# Editing a helical minibinder against a Frankiaceae thioredoxin

A methionine sits two residues past the active-site cysteine pair of this Frankiaceae thioredoxin, its flexible, nonpolar side chain projecting from a helix that also carries arginines and prolines. That helix, a neighbouring loop and the start of another helix made up the site considered here. The binder was a three-helix miniprotein of 63 residues. All structures and outcomes below came from a structure prediction model, and real binding may differ.

Target sequence: MSSTPSPAGVVTAPAGQVVTVTDRSFADLVLDSQVPVLVDFWAEWCPPCRMMAPVLDRIAADYAGRLVVASLNCDEQPQTARTYGVLAMPTFKIFRGGEPVASVVGARSGAAMRKLLDEHL

Starting binder sequence: MSPEMREKLERIIRELLELKRSGSEEEVEAAYYRYIQELEDEISDEEEEFLFEGYMAIMAIKQ

Folding the sequences together gives this model.
Amino acid sequence: MSSTPSPAGVVTAPAGQVVTVTDRSFADLVLDSQVPVLVDFWAEWCPPCRMMAPVLDRIAADYAGRLVVASLNCDEQPQTARTYGVLAMPTFKIFRGGEPVASVVGARSGAAMRKLLDEHL
Amino acid sequence: MSPEMREKLERIIRELLELKRSGSEEEVEAAYYRYIQELEDEISDEEEEFLFEGYMAIMAIKQ
């Protein structure tokens, strides 16, 4: 995934695309976000995680301006996965105001994800 | 779910299964999301979950 630099020096994805986050960027891109953030905690060995990518791409596009969709590789970013207690993949957490406000484990249909998101926007 | 919609979704799942056996996982994924797009105004959330569960089961099949 490529990112577009911003004038403030914060790494961002183009609007409506999933942004890749790391242990180093998590606070800036997720905790300090002005809108809710859906974080996908995934790993390469996790086939259901891969299946969710198109769902998240569509959600990012449809919710642009109202939600940021972030992707975090738990093998490469173990500090954040540990901090938020991610024990199974995929795990989806919604952050609002710097706090996790919802958490679900396992792959979900697009309809189920949108219903959860709409409850927290 | 109406019996008619159930039969329609089951036909889609059978098509995805055949595609899994004869094609690639990328082709199955593309077909699933094409069906979701075609059905978006016709199916309920529960019906979409039924289709998603079938898709998940198909993608879990070992070759």
């Amino acid at each position: 995934m490529s990112s577009t630099p911003s004038p403030a020096g914060v790494v961002t994805a183009p609007a409506g695309q999933v942004v890749t986050v790391t242990d180093r960027s998590f606070a800036d891109l997720v905790l300090d976000s002005q809108v809710p953030v859906l974080v996908d905690f995934w790993a390469e060995w996790c086939p259901p995680c891969r299946m969710m990518a198109p769902v998240l791409d569509r959600i990012a596009a449809d919710y642009a301006g109202r939600l940021v969709v972030a992707s975090l590789n738990c093998d490469e970013q173990p500090q954040t996965a540990r901090t938020y207690g991610v024990l199974a993949m995929p795990t989806f957490k919604i952050f609002r105001g710097g706090e996790p406000v919802a958490s679900v484990v396992g792959a979900r249909s697009g309809a189920a994800m949108r219903k959860l998101l709409d409850e927290h926007l | 779910m109406s019996p008619e919609m159930r039969e329609k979704l089951e036909r889609i799942i059978r098509e995805l299964l055949e595609l899994k056996r004869s094609g690639s996982e990328e082709e199955v994924e593309a077909a699933y999301y094409r069906y979701i797009q075609e059905l978006e105004d016709e199916i309920s959330d529960e019906e979409e979950e039924f289709l998603f569960e079938g898709y998940m089961a198909i993608m879990a099949i070992k070759q």

Each design was made from the best one so far, called the reference, and compared with it. The starting binder was the first reference, and it could not be placed reliably on the target.

## Design 1: p.Glu48Gln

The edit replaced Glu48, in the binder's third helix, with its neutral amide counterpart. With the reference's placement uncertain, the glutamate had no known partners. The result was a predicted loss. The new design had no dependable placement either, so no contact explained the difference, and the edit was dropped.

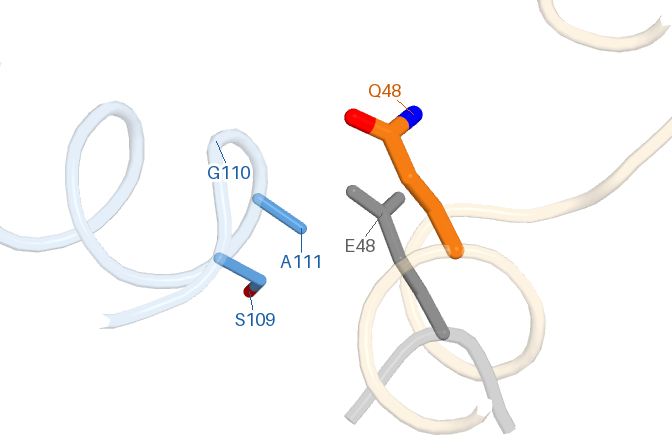
The p.Glu48Gln edit near target Ser109, Gly110 and Ala111, with the old side chain in gray, the new one in orange and target residues in blue. The close-ups each come from a single predicted structure, whose polar contacts are dashed; the text follows the consensus of the predictions, so the two can differ.

## Design 2: p.Phe52Thr

Binder Phe52, one turn further along the third helix and also without assignable contacts, became a small, polar threonine. A predicted loss followed, and the binder's position remained unsettled. Threonine offers less nonpolar surface and is less suited to helices, though neither property could be tied to the outcome.

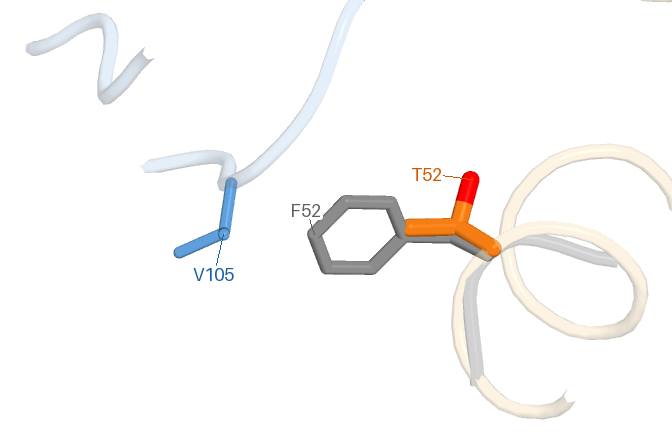
The p.Phe52Thr edit beside target Val105, with the old binder laid onto the new pose.

## Design 3: p.Gln37Leu

In the binder's second helix, Gln37, whose partners were unknown, was exchanged for leucine. This came out as a predicted loss. Leucine kept a similar bulk and removed the ability to form side-chain hydrogen bonds, but the model was too uncertain to show whether that mattered.

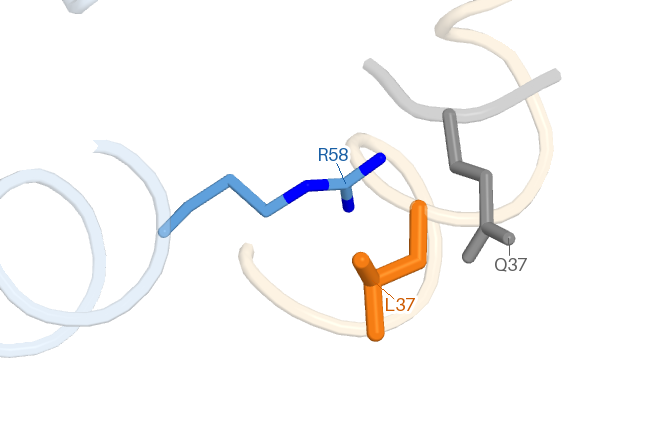
The p.Gln37Leu edit near target Arg58.

## Design 4: p.Glu49Trp

Tryptophan took the place of Glu49 in the binder's third helix, where no contacts could yet be assigned. The design registered a predicted loss. Trading a charge for a large aromatic ring did not settle the binder anywhere, and the starting sequence remained the reference.

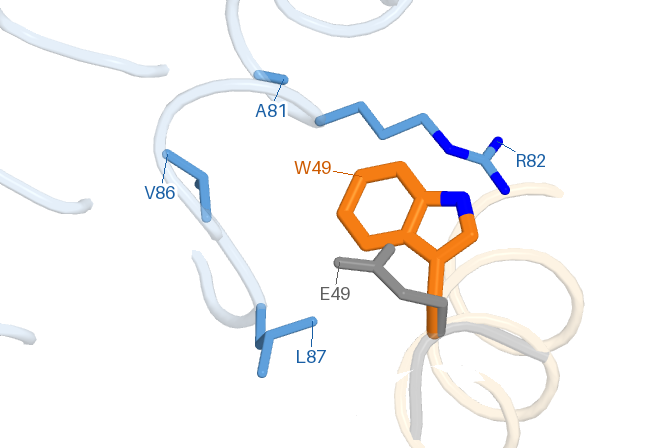
The p.Glu49Trp edit near target Ala81, Arg82, Val86 and Leu87, with the old binder laid onto the new pose.

## Design 5: p.Phe52Leu

Binder Phe52, still without defined partners, was changed to leucine, which is nonpolar and favors helices. The outcome was a predicted loss, with no trustworthy placement. As both threonine and leucine had fared worse, nonpolar character alone seemed insufficient to stand in for the ring.

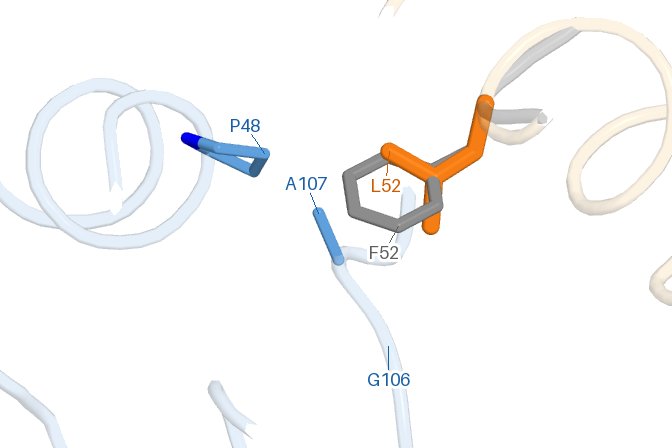
The p.Phe52Leu edit near target Pro48, Gly106 and Ala107, with the old binder laid onto the new pose.

## Design 6: p.Tyr55Val and p.Met56Trp

Two neighbours in the binder's third helix changed together, Tyr55 shrinking to valine and Met56 growing to tryptophan. Neither had established contacts. The pair brought a predicted loss and was discarded. The binder's position stayed ambiguous, and the effects of the two edits could not be separated.

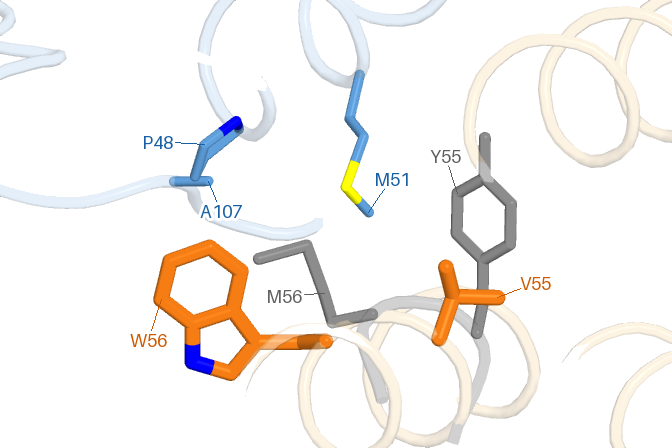
The p.Tyr55Val and p.Met56Trp edits near target Pro48, Met51 and Ala107.

## Design 7: p.Gln37Asp

Binder Gln37, with no assigned partner in the second helix, became a shorter, negatively charged aspartate. The edit produced a predicted gain, and this design became the reference.

The binder now had a credible placement, in which Asp37 formed a salt bridge with target Arg58. A carboxylate complements arginine's positive guanidinium group, whereas neither glutamine nor leucine supplies a countercharge. That pairing probably helped fix the binder's orientation, and the contacts of its other residues could now be read.

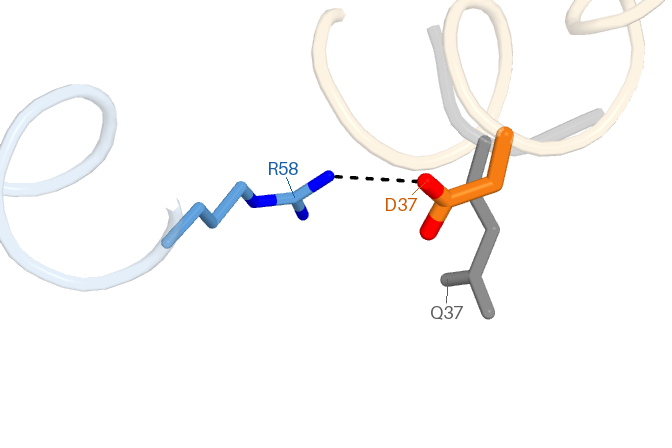
The p.Gln37Asp edit and target Arg58.

## Design 8: p.Phe52Arg and p.Met59Tyr

Both edits fell in the binder's third helix. Phe52 had rested against the target loop of Ala107, Arg108 and Ser109, and Met59 had lain against target Met51. Together the edits caused a large predicted loss, and the binder no longer had a reliable position. A positive charge near target Arg108 might have been unfavorable, as might a rigid ring in place of the pliable methionine, but neither edit was isolated.

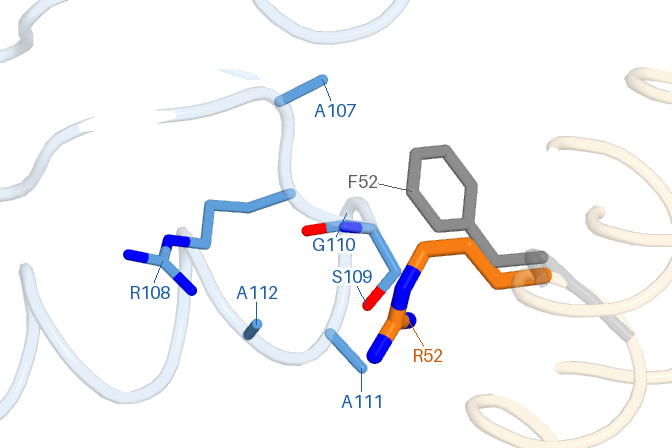
The p.Phe52Arg edit beside target residues Ala107 to Ala112, with the variant laid onto the earlier design's pose.

## Design 9: p.Glu48Ile and p.Phe52Gln

Isoleucine replaced binder Glu48, which had touched target Ala111 and hydrogen-bonded to its backbone. Glutamine replaced binder Phe52, which had covered the Ala107 to Ser109 loop. The predicted loss was large, and the defined placement disappeared. Isoleucine's side chain cannot accept a hydrogen bond and glutamine has no ring, so two adjacent points of attachment may have been weakened at once.

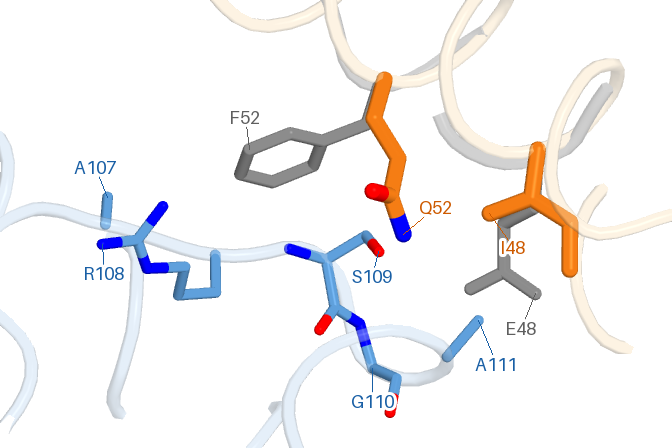
The p.Glu48Ile and p.Phe52Gln edits beside target residues Ala107 to Ala111, with the variant laid onto the earlier design's pose.

## Design 10: p.Phe52Ile and p.Met59Phe

Binder Phe52, on the target loop, became isoleucine, while binder Met59, against target Met51, became phenylalanine. Although both positions stayed nonpolar, the design suffered a large predicted loss. The model could no longer place it with any certainty. Side-chain shape therefore appeared to matter at one or both positions, and the reference was unchanged.

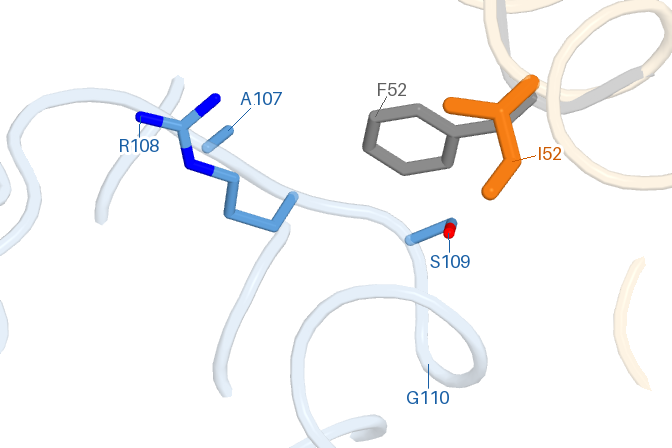
The p.Phe52Ile edit beside target residues Ala107 to Gly110, with the variant laid onto the earlier design's pose.

## Design 11: p.Glu29Ile

Glu29, in the binder's second helix, had only grazed target Arg50, Met51 and Pro54. Changing it to isoleucine gave a large predicted gain, and the edit was carried forward alongside Asp37.

Ile29 sat firmly against all three target residues, and binder Tyr55 acquired a hydrogen bond to the backbone of target Met51. Despite the arginine's charge, this patch offers much nonpolar surface: a methionine, a proline ring and the arginine's own hydrocarbon stem. Isoleucine probably covered it better than glutamate, whose carboxylate is costly to remove from water.

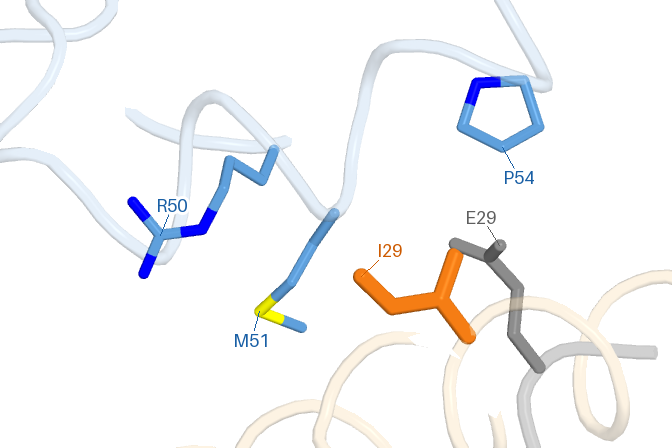
The p.Glu29Ile edit with target Arg50, Met51 and Pro54.

## Design 12: p.Ser24Leu

Ser24, in the loop before the binder's second helix, had made no lasting contact with the target. Its replacement by leucine led to a predicted loss. Leu24 also stayed clear of the target, while binder Glu26 gained a salt bridge with target Arg50, so the contacts did not account for the result. Serine often caps the start of a helix, and losing such a cap was one possible cause.

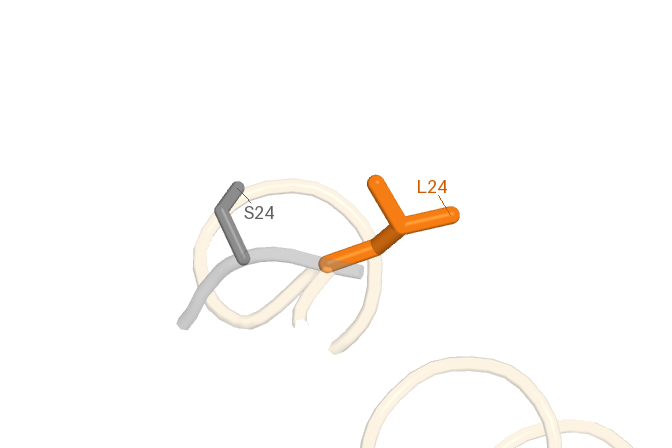
The p.Ser24Leu edit, with no target residue close enough to be drawn.

## Design 13: p.Glu40Val and p.Phe52Glu

Valine replaced Glu40, which had just brushed target Arg58 from the binder's second helix. Glutamate replaced binder Phe52, which had lain on the Ala107 to Ser109 loop. The prediction was essentially unchanged, and the reference was kept.

The binder had nevertheless shifted. Glu52 lay against target Val55 and hydrogen-bonded to the backbone of target Gly110, while Val40 remained at the fringe of Arg58. Binder Tyr32 reached target Pro54. Binder Tyr33 gave up target Val55 and its backbone bond to Met51, instead touching and hydrogen-bonding to target Asp57. The salt bridge from binder Asp37 to Arg58 was lost. The new contacts apparently offset the old ones, so the ring at position 52 was dispensable in this different arrangement.

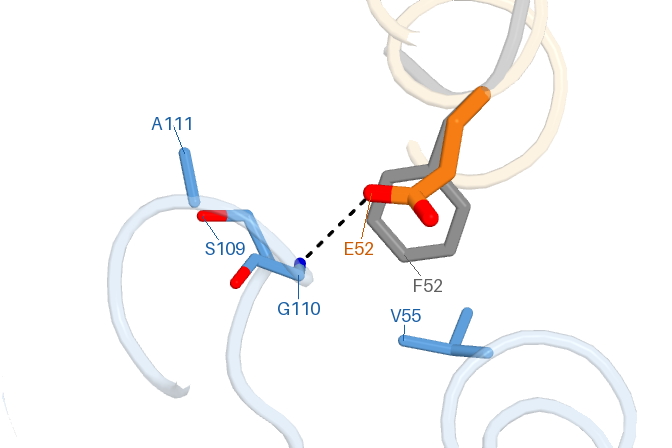
The p.Phe52Glu edit with target Val55, Ser109, Gly110 and Ala111, with the old binder laid onto the new pose.

## Design 14: p.Phe52Met

This time binder Phe52, resting on target Ala107, Arg108 and Ser109, was changed alone, to methionine. A large predicted loss resulted, leaving no dependable placement. The single edit suggested that the reference arrangement relied on a broad, rigid ring against the loop. Methionine is flexible and nonpolar, so it could supply neither that surface nor the kind of hydrogen bond glutamate had made in the shifted arrangement.

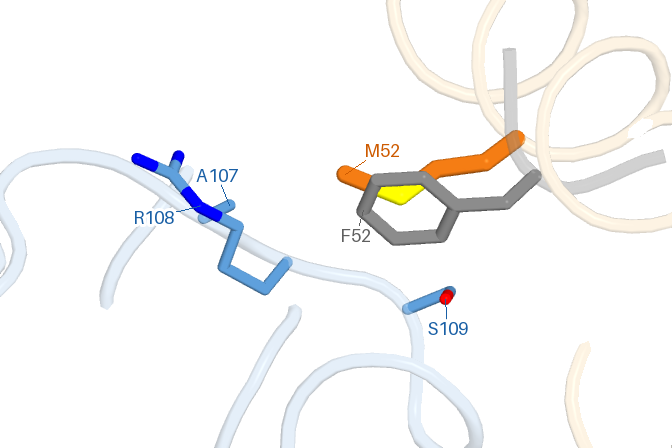
The p.Phe52Met edit with target Ala107, Arg108 and Ser109.

## Design 15: p.Asp45Glu and p.Glu48Asp

Two acidic residues in the binder's third helix swapped lengths. Both had touched target Ala111, and Glu48 had also hydrogen-bonded to the backbones of target Gly110 and Ala111. The swap amounted to a predicted loss.

Both new residues still touched Ala111, but Asp48 kept only the bond to Ala111. Binder Glu49 lost its hydrogen bond to target Ser109. Binder Tyr33 left target Met51 and Val55 for Asp57, while binder Tyr32 and Ile36 met target Pro54. The shorter acid may have lacked the reach to engage both backbone groups, although the edit at position 45 could also have contributed.

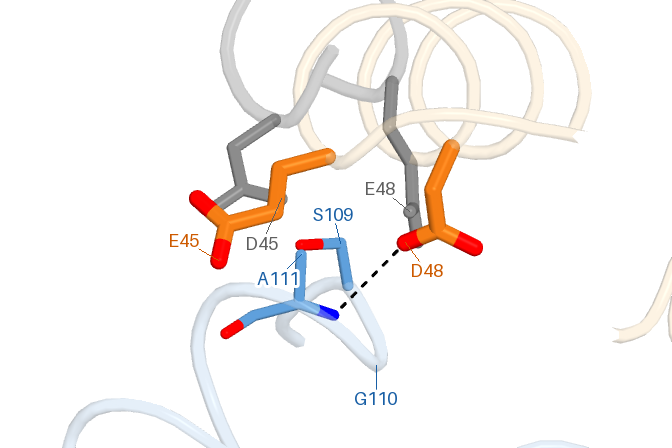
The p.Asp45Glu and p.Glu48Asp edits with target Ser109, Gly110 and Ala111.

## Design 16: p.Tyr33Asp and p.Lys62Pro

Tyr33, in the binder's second helix, had lain against target Pro54 and Val55 and hydrogen-bonded to the backbone of target Met51. It became aspartate, while Lys62, in the binder's tail and without a persistent target contact, became proline. The pair yielded a predicted gain and formed the new reference.

Asp33 still touched Pro54 and now made a salt bridge and a backbone hydrogen bond with target Arg58. Pro62 stayed off the target, and binder Tyr55 lost its hydrogen bond to Met51. A second carboxylate at Arg58, one turn from Asp37, was the likeliest explanation, though the edits were not tested separately.

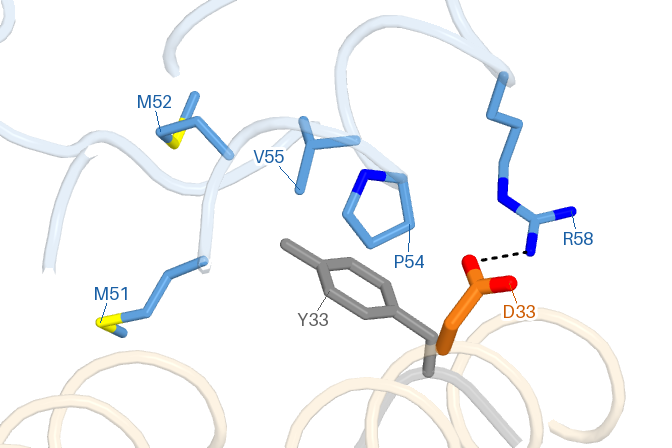
The p.Tyr33Asp edit with target Met51, Met52, Pro54, Val55 and Arg58.

## Design 17: p.Glu7Ala

Glu7, in the binder's first helix, had no regular partner on the target and was trimmed to alanine. The prediction showed no appreciable change, so the edit was not kept. Ala7 was likewise outside the interface, and a helix-compatible residue there probably had little to disturb.

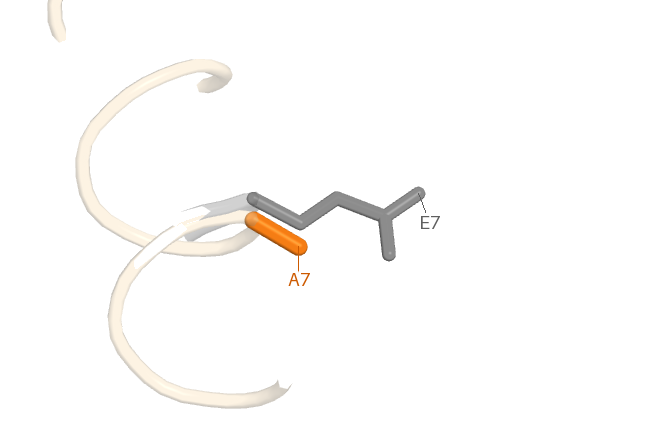
The p.Glu7Ala edit, with no target residue near enough to be drawn.

## Design 18: p.Glu48Trp

Tryptophan replaced binder Glu48, which had touched target Ala111 and hydrogen-bonded to the backbones of Gly110 and Ala111. The design showed a large predicted loss and could not be positioned reliably. Backbone NH groups at the start of a helix lack their usual partners and suit a carboxylate, which tryptophan cannot mimic. A need for both charge and reach would also fit the earlier designs carrying glutamine, isoleucine or aspartate here.

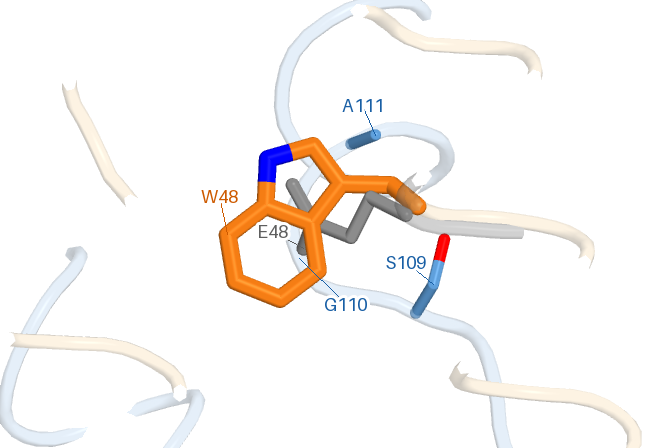
The p.Glu48Trp edit beside target Ser109, Gly110 and Ala111, with the variant laid onto the earlier design's pose.

## Design 19: p.Glu10Asp and p.Glu40Lys

Glu10, away from the target in the binder's first helix, was shortened to aspartate. Binder Glu40, which had made only glancing contact with target Arg58, became lysine. The predicted outcome was level with the reference, which was retained. Neither new residue held a contact with the target. Tolerance of this charge reversal suggested that position 40 contributed little to engaging Arg58.

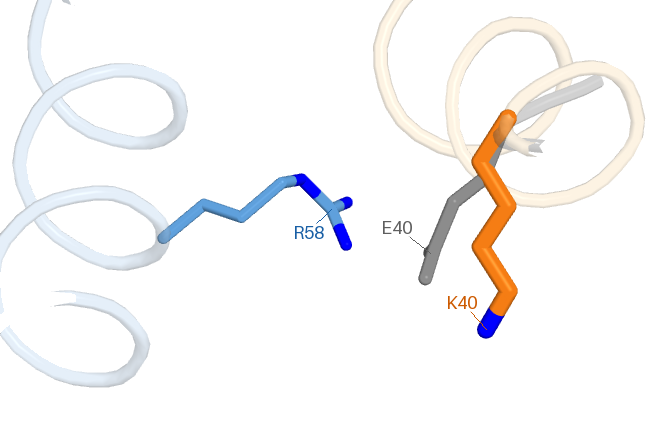
The p.Glu40Lys edit near target Arg58.

## The resulting binder

Design 16 was the best overall, carrying p.Glu29Ile, p.Tyr33Asp, p.Gln37Asp and p.Lys62Pro. It represented a large predicted gain over the start, and its interface was modelled with confidence.

Final binder sequence: MSPEMREKLERIIRELLELKRSGSEEEVIAAYDRYIDELEDEISDEEEEFLFEGYMAIMAIPQ

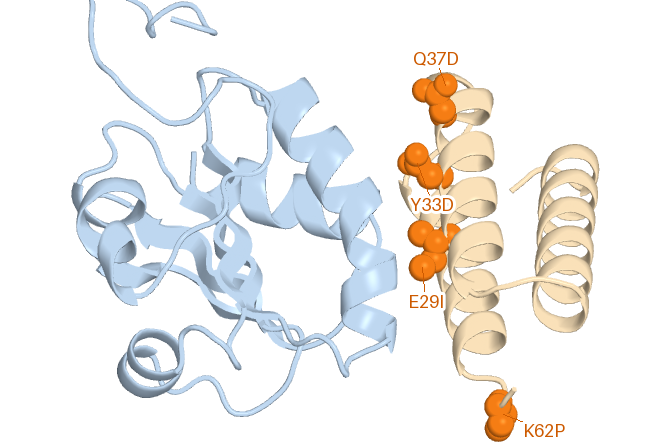
The final complex, with the target in pale blue, the binder in pale orange and the side chains that differ from the start as orange spheres.

## What the predictions favor against this target

Along the target helix running from Arg50 to Arg58, the predictions favored a nonpolar centre flanked by acids. Binder Ile29 covered the patch formed by Arg50, Met51 and Pro54, and binder Tyr55, Met56 and Met59 also gathered around Met51. On one side, binder Glu25 paired with Arg50, though it was never edited. On the other, binder Asp33 and Asp37 paired with Arg58.

At the target's Ala107 to Ala112 stretch, the predictions favored an aromatic ring and well-placed carboxylates. Binder Phe52 lay on the loop, and Glu48 reached the backbones of Gly110 and Ala111. Binder Glu49 bonded to Ser109 and the backbone of Ala112, while Asp45 touched Ala111.

The changes to avoid, by these predictions, were removing the charge or shortening the side chain at binder position 48, putting a nonpolar residue at 37, and replacing the ring at 52, which was tolerated only in a design that shifted its pose. Aromatic replacements at 56 and 59 appeared only in unfavorable pairs, so their individual effects remained uncertain. Away from the interface, edits at 7, 10 and 40 made little difference, but leucine at 24 was disfavored even without touching the target.